# Recognition of a winged helix-turn-helix protein by a nanobody

The target is an ArnR1-like winged helix-turn-helix domain-containing protein from the TACK group of archaea.

Target sequence: MTKYRTRLQIIAEILEIVREGAKKTHIMYQANLSYKLLVKYLNEVLECGLVRVNKEDCYVVAPKGKKFLKRFNSYEERRDHVKDELKMVKEEKALLEQMYTNSRADTSQKAKFAKKSLDIR

Starting nanobody sequence: DVQLVESGGGLVQAGGSLRLSCAASGFTFSRYAMYWGRQAPGKGREWVSGINGDGDRTAYASSVKGRFTISRDNAKNTLYLQMNNLKPEDTALYYCVKRNLYYALSPNLSDDNAYWGQGTQVTVSS

The two are predicted to dock like this:
Amino acid sequence: MTKYRTRLQIIAEILEIVREGAKKTHIMYQANLSYKLLVKYLNEVLECGLVRVNKEDCYVVAPKGKKFLKRFNSYEERRDHVKDELKMVKEEKALLEQMYTNSRADTSQKAKFAKKSLDIR
Amino acid sequence: DVQLVESGGGLVQAGGSLRLSCAASGFTFSRYAMYWGRQAPGKGREWVSGINGDGDRTAYASSVKGRFTISRDNAKNTLYLQMNNLKPEDTALYYCVKRNLYYALSPNLSDDNAYWGQGTQVTVSS
Repeated sequence: MTKYRTRLQIIAEILEIVREGAKKTHIMYQANLSYKLLVKYLNEVLECGLVRVNKEDCYVVAPKGKKFLKRFNSYEERRDHVKDELKMVKEEKALLEQMYTNSRADTSQKAKFAKKSLDIR
Repeated sequence: DVQLVESGGGLVQAGGSLRLSCAASGFTFSRYAMYWGRQAPGKGREWVSGINGDGDRTAYASSVKGRFTISRDNAKNTLYLQMNNLKPEDTALYYCVKRNLYYALSPNLSDDNAYWGQGTQVTVSS
């Protein structure tokens, strides 16, 4: 949610907002940033060459910033894929542990709990 | 892998209502903005409504504002579009779209990497 955005996501949102040019206040509102955080991130993206300031004092994405956005999209897709795979691995591990627990005897209590766990809604 | 499955379309008379759903999987749903688009027969794709990751910011095309309501349930990984007072010009294939950004309320001209669902048909008869 707003308090858990990654640094890269915040930077990418700023770059998207300034694609056609934007003033500080527009960036602050659209990216939902406090003034302090806005200034911090704007200084960082200017220093890294991701953004420049034009003659009208608008922040505009630089060519390096456009490349950053393209790589960010690839990064986010890979990140989500990895998290999905980790979720599947955790679910497979849980199933294996239930099978092992059920086969060791003393099954009345454990089998009832294990079936409830596998039937987690 | 990203999957978006729309449902809830159908045939409805003018003035009627429909609620569209989009079931999402393969990504952390609450991290991303979503929107609904539509494509009428013989026309290009049109942005309808967008919503940010936690659902507290929404935007609407002028043609649907006041009649359509976008919402999301992040616990169910589901995006919704409540459509009221439907008109024949709302007839279209409706599809949901995942963005890679959290606050993408405006149409994005660079949606090359956006994920699109297959769509659900809405037909509004006179």

Residues are numbered sequentially along each chain, without an antibody numbering scheme. All structures and binding outcomes come from computation, not laboratory measurement.

The site is largely helical and rich in acidic residues. The nanobody's CDR3 loop lies across target Ala12, Glu13 and Glu16, and reaches Arg5, Arg19, Asn32, Asn73 and Glu77. CDR1 meets target Gln9, Glu76 and Asp80, while CDR2 touches Tyr29 and Asn32. Each variant is built on, and compared with, the best design so far, called the parent sequence.

## 1. p.Phe27Asn, p.Arg31Met and p.Arg57Tyr

The predicted interaction between the target and this variant suffers, and the parent sequence stays. In the parent, CDR1 Phe27 rests against target Asp80, Arg31 forms a salt bridge with target Glu76, and CDR2 Arg57 hydrogen-bonds to the backbone of target Tyr29. The variant cannot be placed reliably. Removing two positive charges may be costly at an acidic site, but no change can be blamed individually.

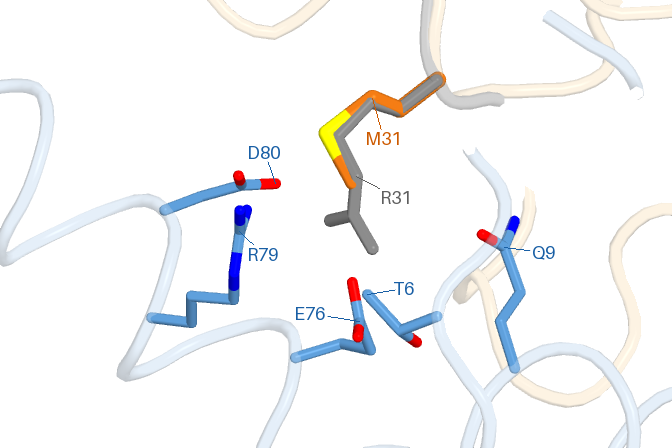
The p.Arg31Met change is overlaid on the parent pose near target Glu76 and Arg79, with the old side chain gray, the new one orange and target residues blue. Dashes in these pictures mark polar contacts in a single prediction; only those that persist from model to model count as bonds in the text.

## 2. p.Tyr103Phe

According to the structural model, p.Tyr103Phe leaves binding to the target essentially unaffected. Losing the hydroxyl, this CDR3 residue gives up a hydrogen bond to target Asn32, and the pose shifts. The ring still lies against target Arg5 and Asn32, and the backbone still bonds to target Glu13, so the hydroxyl appears dispensable. The change is not adopted.

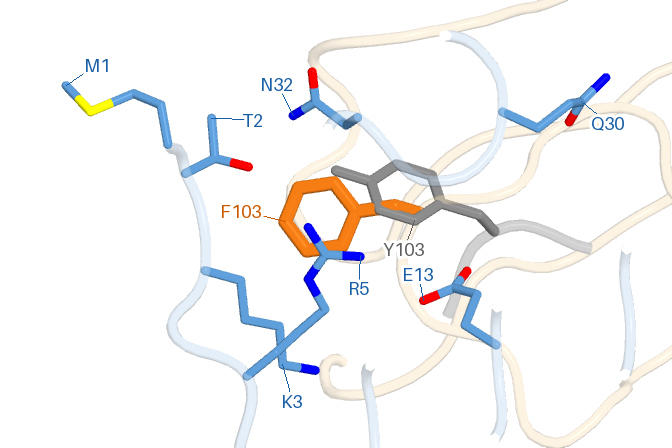
The p.Tyr103Phe change is shown with target Arg5, Glu13 and Asn32.

## 3. p.Tyr115Arg

For the p.Tyr115Arg variant, the predicted binding affinity improves. At the end of CDR3, tyrosine touches and hydrogen-bonds to target Glu77; arginine forms a salt bridge with it. Charge complementarity is the likely reason for the gain, perhaps helped by a new salt bridge between binder Asp111 and target Arg19. This variant becomes the parent sequence.

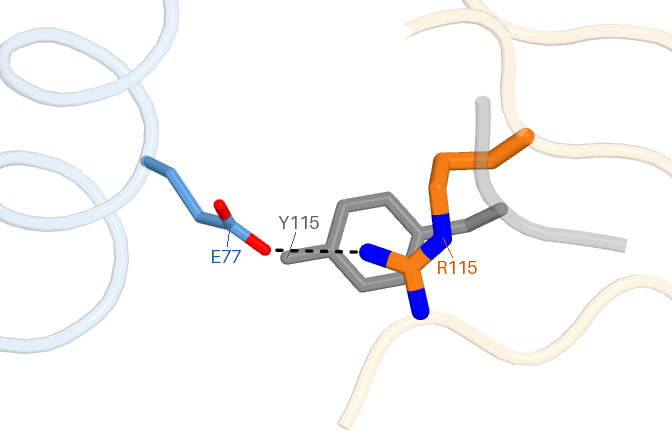
The p.Tyr115Arg change is shown with target Glu77.

## 4. p.Arg99Lys and p.Tyr103Phe

Under these two CDR3 changes, modelled binding to the target is better, and both are carried forward. Lys99 preserves the salt bridge to target Glu16 without arginine's close approach to the like charge of target Arg19. Phe103 keeps its ring against target Arg5 and Asn32, while binder Tyr102 gains contacts with target Gln9, Glu13 and Glu76. Reduced repulsion is a plausible explanation, although lysine is not tested alone.

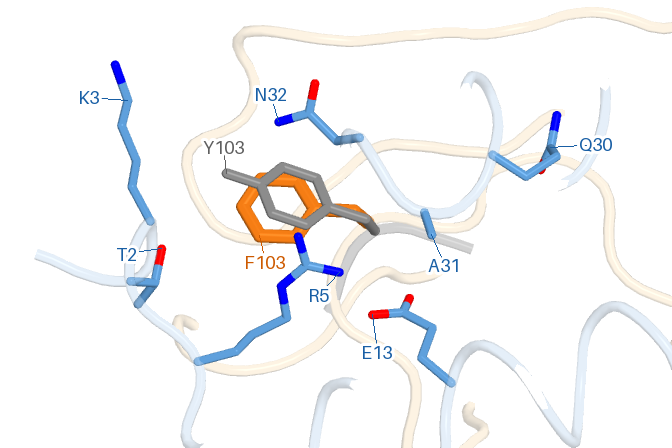
The p.Tyr103Phe change is shown with target Lys3, Arg5, Glu13 and Asn32.

## 5. p.Leu101Tyr, p.Asp111Ser and p.Arg115Tyr

For predicted binding to the target, this combination is strongly detrimental and is discarded. It removes the CDR3 salt bridges to target Arg19 and Glu77, and puts a larger, more polar residue where Leu101 meets target Glu13 and Glu16. No dependable pose emerges, and the three effects cannot be separated.

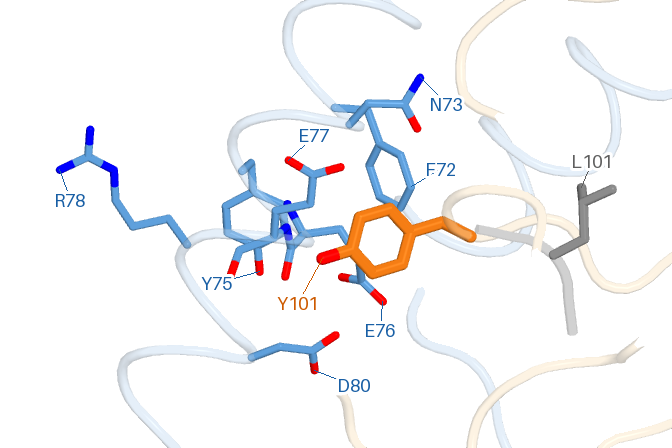
The p.Leu101Tyr change is overlaid on the parent pose, with target Phe72, Asn73 and Glu76.

## 6. p.Tyr102Gln

The modelled interaction between the target and the p.Tyr102Gln variant suffers, so tyrosine stays. Its ring, in CDR3, spans target Arg5, Gln9 and Glu13, and it hydrogen-bonds to target Glu76. Glutamine retains the backbone bond to Glu13, but its side chain engages only Gln9. It probably lacks the breadth and reach to join these parts of the site.

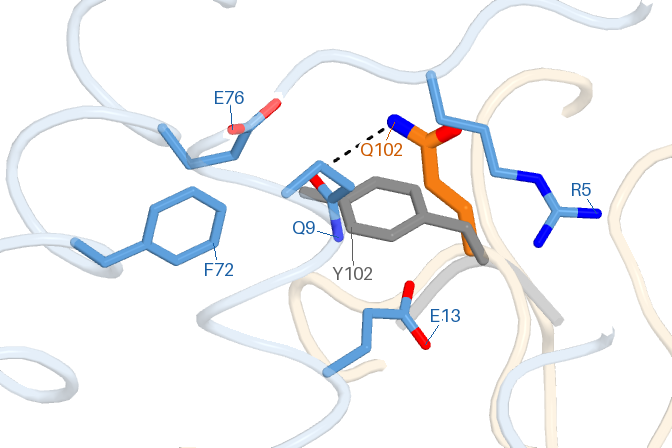
The p.Tyr102Gln change is shown with target Arg5, Gln9, Glu13 and Glu76.

## 7. p.Ser30Ala

According to the structural model, p.Ser30Ala greatly decreases binding to the target, and it is dropped. CDR1 Ser30 only grazes target Thr2, and alanine makes no lasting contact, which hardly explains so large a loss. Nearby binder Tyr32 loses its hydrogen bonds to target Glu76 and Asp80, suggesting an indirect effect on the loop.

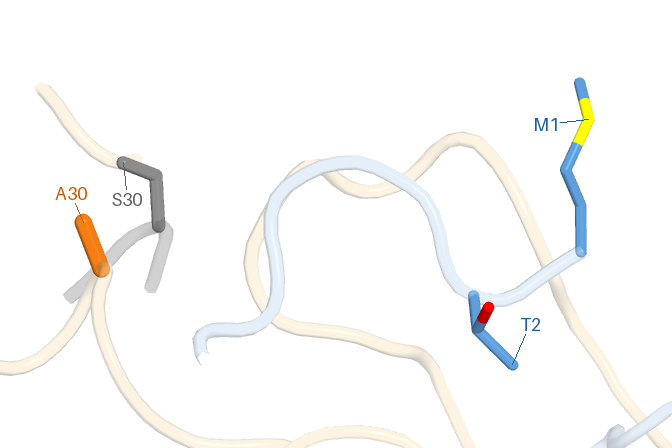
The p.Ser30Ala change is shown with target Met1 and Thr2.

## 8. p.Leu101Ile, p.Phe103Lys and p.Asp112Trp

For this variant, the predicted affinity declines sharply, and the parent sequence stands. In CDR3, isoleucine alters the shape presented to target Glu13 and Glu16, and bulky tryptophan replaces an aspartate that skims target Arg19. Lysine replaces the ring beside target Lys3 and Arg5, where it might be repelled. With no trustworthy pose, the cause remains open.

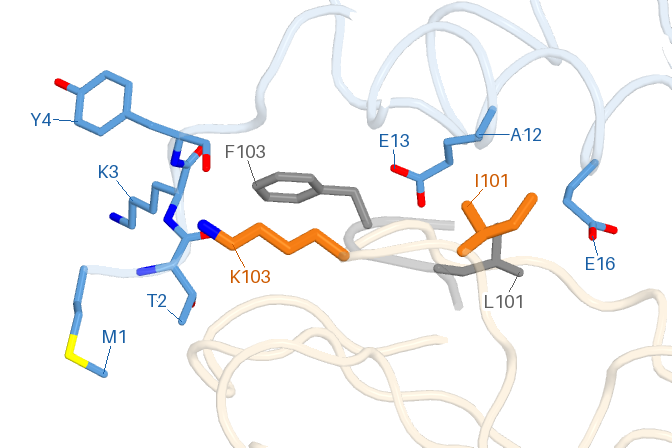
The p.Phe103Lys and p.Leu101Ile changes are overlaid on the parent pose, with target Lys3, Glu13 and Glu16.

## 9. p.Asp112Tyr

Under p.Asp112Tyr, computed binding to the target is worse, and aspartate is kept. Whereas Asp112 scarcely reaches the target, tyrosine lies against target Arg19, Leu69 and Lys70, with hydrogen bonds to Arg19 and Asn73. However, binder Tyr102 loses its packing against target Arg5, Gln9 and Glu13. New contacts at the edge of CDR3 seem to come at the expense of its center.

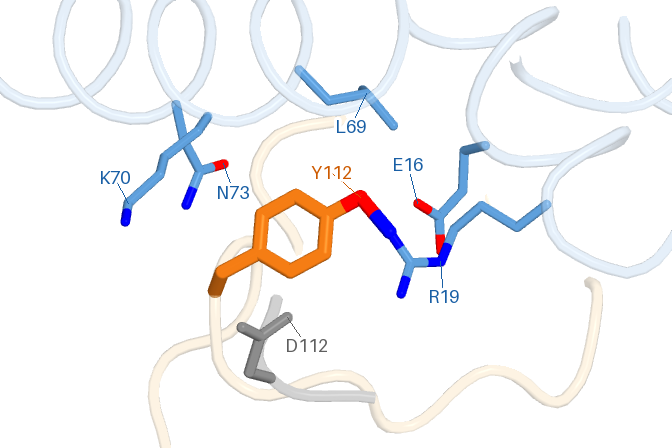
The p.Asp112Tyr change is shown with target Arg19, Leu69, Lys70 and Asn73.

## 10. p.Arg57Val

For expected binding to the target, p.Arg57Val is detrimental and is not retained. CDR2 Arg57 now only brushes target Tyr29 and Asn32, and the shorter valine makes no consistent contact. Binder Leu105 also loses a backbone hydrogen bond to target Gln30, so arginine may help support this flank of the interface.

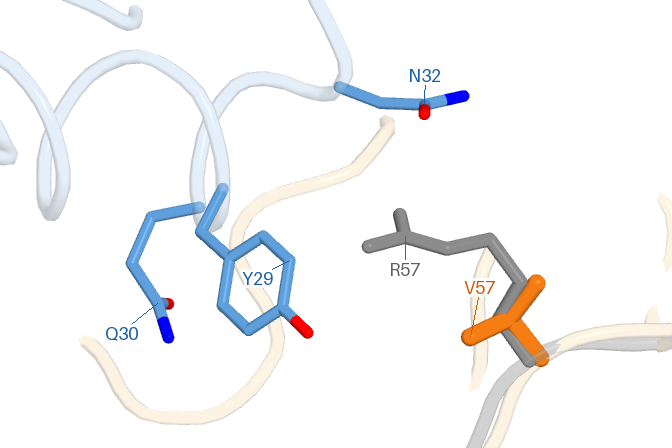
The p.Arg57Val change is shown with target Tyr29, Gln30 and Asn32.

## 11. p.Tyr32Asp, p.Asp54Gly and p.Leu101Pro

The predicted interaction between the target and this variant suffers badly, and all three changes are discarded. In CDR1, a carboxylate replaces the tyrosine bonded to target Glu76 and Asp80, inviting repulsion. Glycine removes the CDR2 side chain beside target Thr2 and Lys3, and proline constrains CDR3 near target Glu13 and Glu16. Any of these could explain why the variant finds no convincing pose.

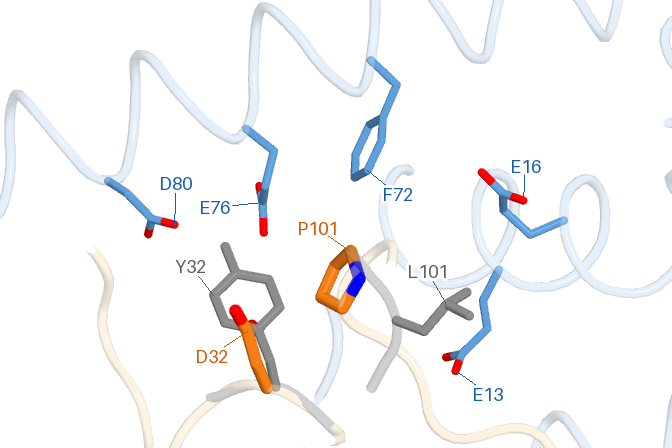
The p.Tyr32Asp and p.Leu101Pro changes are overlaid on the parent pose, with target Glu13, Glu16, Glu76 and Asp80.

## 12. p.Ser106Pro

According to the structural model, p.Ser106Pro decreases binding to the target, so serine remains. This CDR3 residue hydrogen-bonds to target Gln30 through both its side chain and its backbone. Proline, which has neither a hydroxyl nor an amide hydrogen, loses both bonds. Its rigidity may also disturb binder Tyr102, which no longer rests against target Gln9 and Glu13.

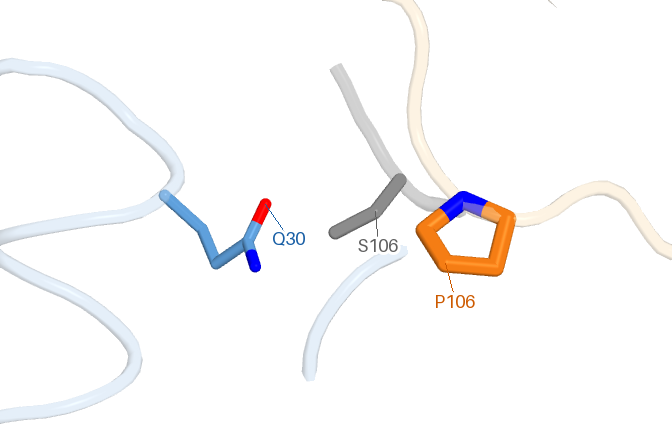
The p.Ser106Pro change is shown with target Gln30.

## 13. p.Arg115Tyr

For the p.Arg115Tyr variant, the modelled affinity declines, and arginine stays. The salt bridge to target Glu77 reverts to a hydrogen bond. This mirrors variant 3 on a different parent sequence and supports a preference for positive charge here.

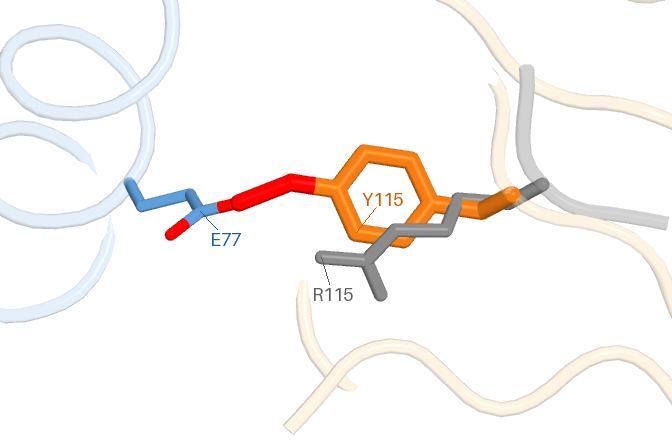
The p.Arg115Tyr change is shown with target Glu77.

## 14. p.Leu101Phe, p.Ala104Leu and p.Asn113Gly

Under these three CDR3 changes, predicted binding to the target is better, and the variant becomes the parent sequence. Phe101 adds target Ala12 to leucine's contacts with Glu13 and Glu16. Leu104 covers target Glu16 as well as Glu13 and Ile17, though alanine's backbone bonds to Glu13 and Gln30 are no longer seen. Gly113 gives up hydrogen bonds to target Glu16 and Asn73. Greater nonpolar coverage of the helix, including the glutamates' methylene groups, may outweigh these losses, but the credit belongs to the set.

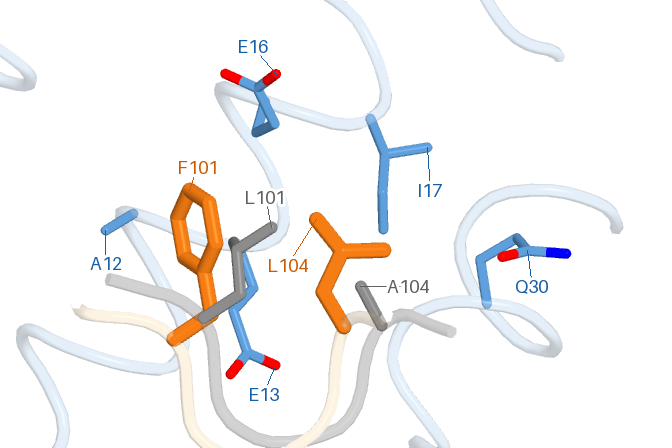
The p.Ala104Leu and p.Leu101Phe changes are shown with target Ala12, Glu13, Glu16 and Ile17.

## 15. p.Asp54Gln

For computed binding to the target, p.Asp54Gln is beneficial and is carried forward. Neither residue at this CDR2 position keeps a stable contact with the target, so direct contacts do not explain the gain. CDR1 rearranges its interactions: Thr28 gains a backbone bond to target Asp80, while Arg31 loses its salt bridge to target Glu76. Removing a negative charge may suit the acidic site.

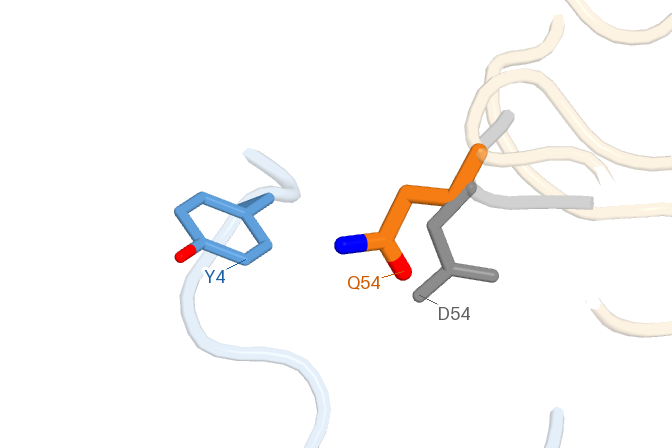
The p.Asp54Gln change is shown with target Tyr4.

## 16. p.Asn100Asp

The predicted interaction between the target and the p.Asn100Asp variant suffers severely, and asparagine is kept. In CDR3, Asn100 hydrogen-bonds to target Asn73, bonds through its backbone to target Gln9, and sits against target Glu76. The aspartate variant has no reliable pose. Although similar in size, aspartate lacks the amide donor and would probably be repelled by Glu76.

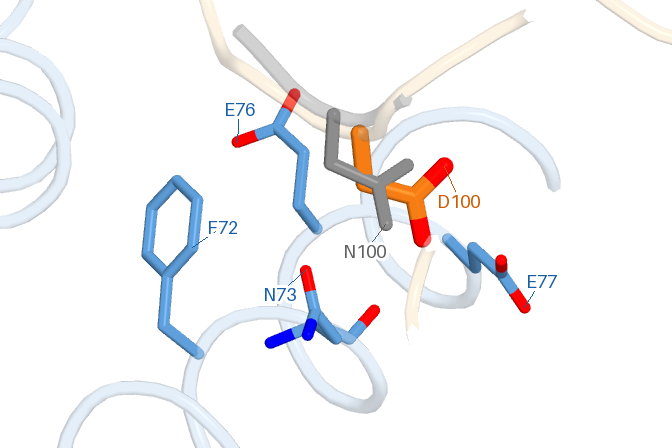
The p.Asn100Asp change is overlaid on the parent pose, with target Asn73, Glu76 and Glu77.

## 17. p.Asn100Tyr, p.Phe101Tyr and p.Gly113Asn

According to the structural model, these changes greatly decrease binding to the target, and none is adopted. Tyr100 engages target Asn73 and Glu77 but loses the bonds to Gln9 and Asn73. Tyr101 touches only target Phe72, whereas phenylalanine in the parent also reaches Ala12, Glu13, Glu16 and Leu69. Asn113 regains its bonds to target Glu16 and Asn73. The two tyrosines may unseat the center of CDR3, though neither is tested alone.

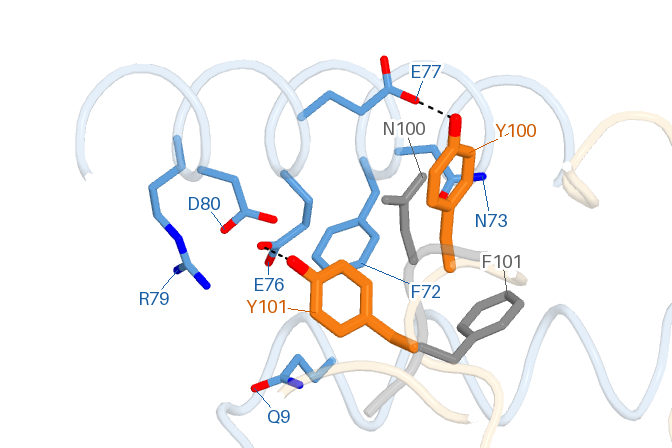
The p.Phe101Tyr and p.Asn100Tyr changes are shown with target Gln9, Phe72, Asn73 and Glu77.

## The final design

Variant 15 is the best overall, with a confidently modelled interface and far better predicted binding than the starting nanobody. It carries p.Asp54Gln, p.Arg99Lys, p.Leu101Phe, p.Tyr103Phe, p.Ala104Leu, p.Asn113Gly and p.Tyr115Arg.

Final sequence: DVQLVESGGGLVQAGGSLRLSCAASGFTFSRYAMYWGRQAPGKGREWVSGINGQGDRTAYASSVKGRFTISRDNAKNTLYLQMNNLKPEDTALYYCVKKNFYFLLSPNLSDDGARWGQGTQVTVSS

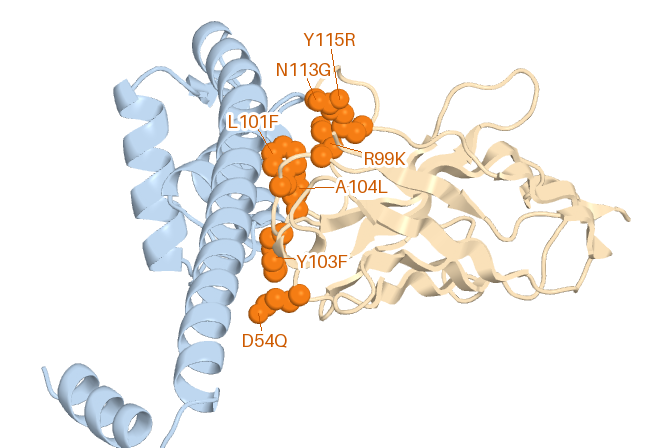
The final complex is shown with the target pale blue, the binder pale orange and side chains that differ from the start as orange spheres.

## What the target wants from a binder

The predictions favor an interface carried by CDR3 positions 100 to 104. Position 100 suits a small, neutral amide beside target Asn73 and Glu76, and position 102 a tyrosine spanning target Arg5, Gln9 and Glu76. Position 103 accepts either phenylalanine or tyrosine. Phe101 and Leu104, favored as a set with Gly113, cover the target helix from Ala12 to Ile17, while the loop's backbone bonds to target Glu13.

Around this core, the models favor complementary charges: binder Arg115 with target Glu77 most clearly, along with Lys99 with Glu16 and Asp111 with Arg19. Binder Tyr32 bonds to target Glu76, and Ser30, Arg57 and Ser106 are worth preserving despite their peripheral positions. Glutamine is preferred to aspartate at binder position 54.

The predictions argue against negative charge beside target Glu76, proline at binder position 106, and added bulk, such as tyrosine at 112, that gains contacts at the rim while loosening those of Tyr102.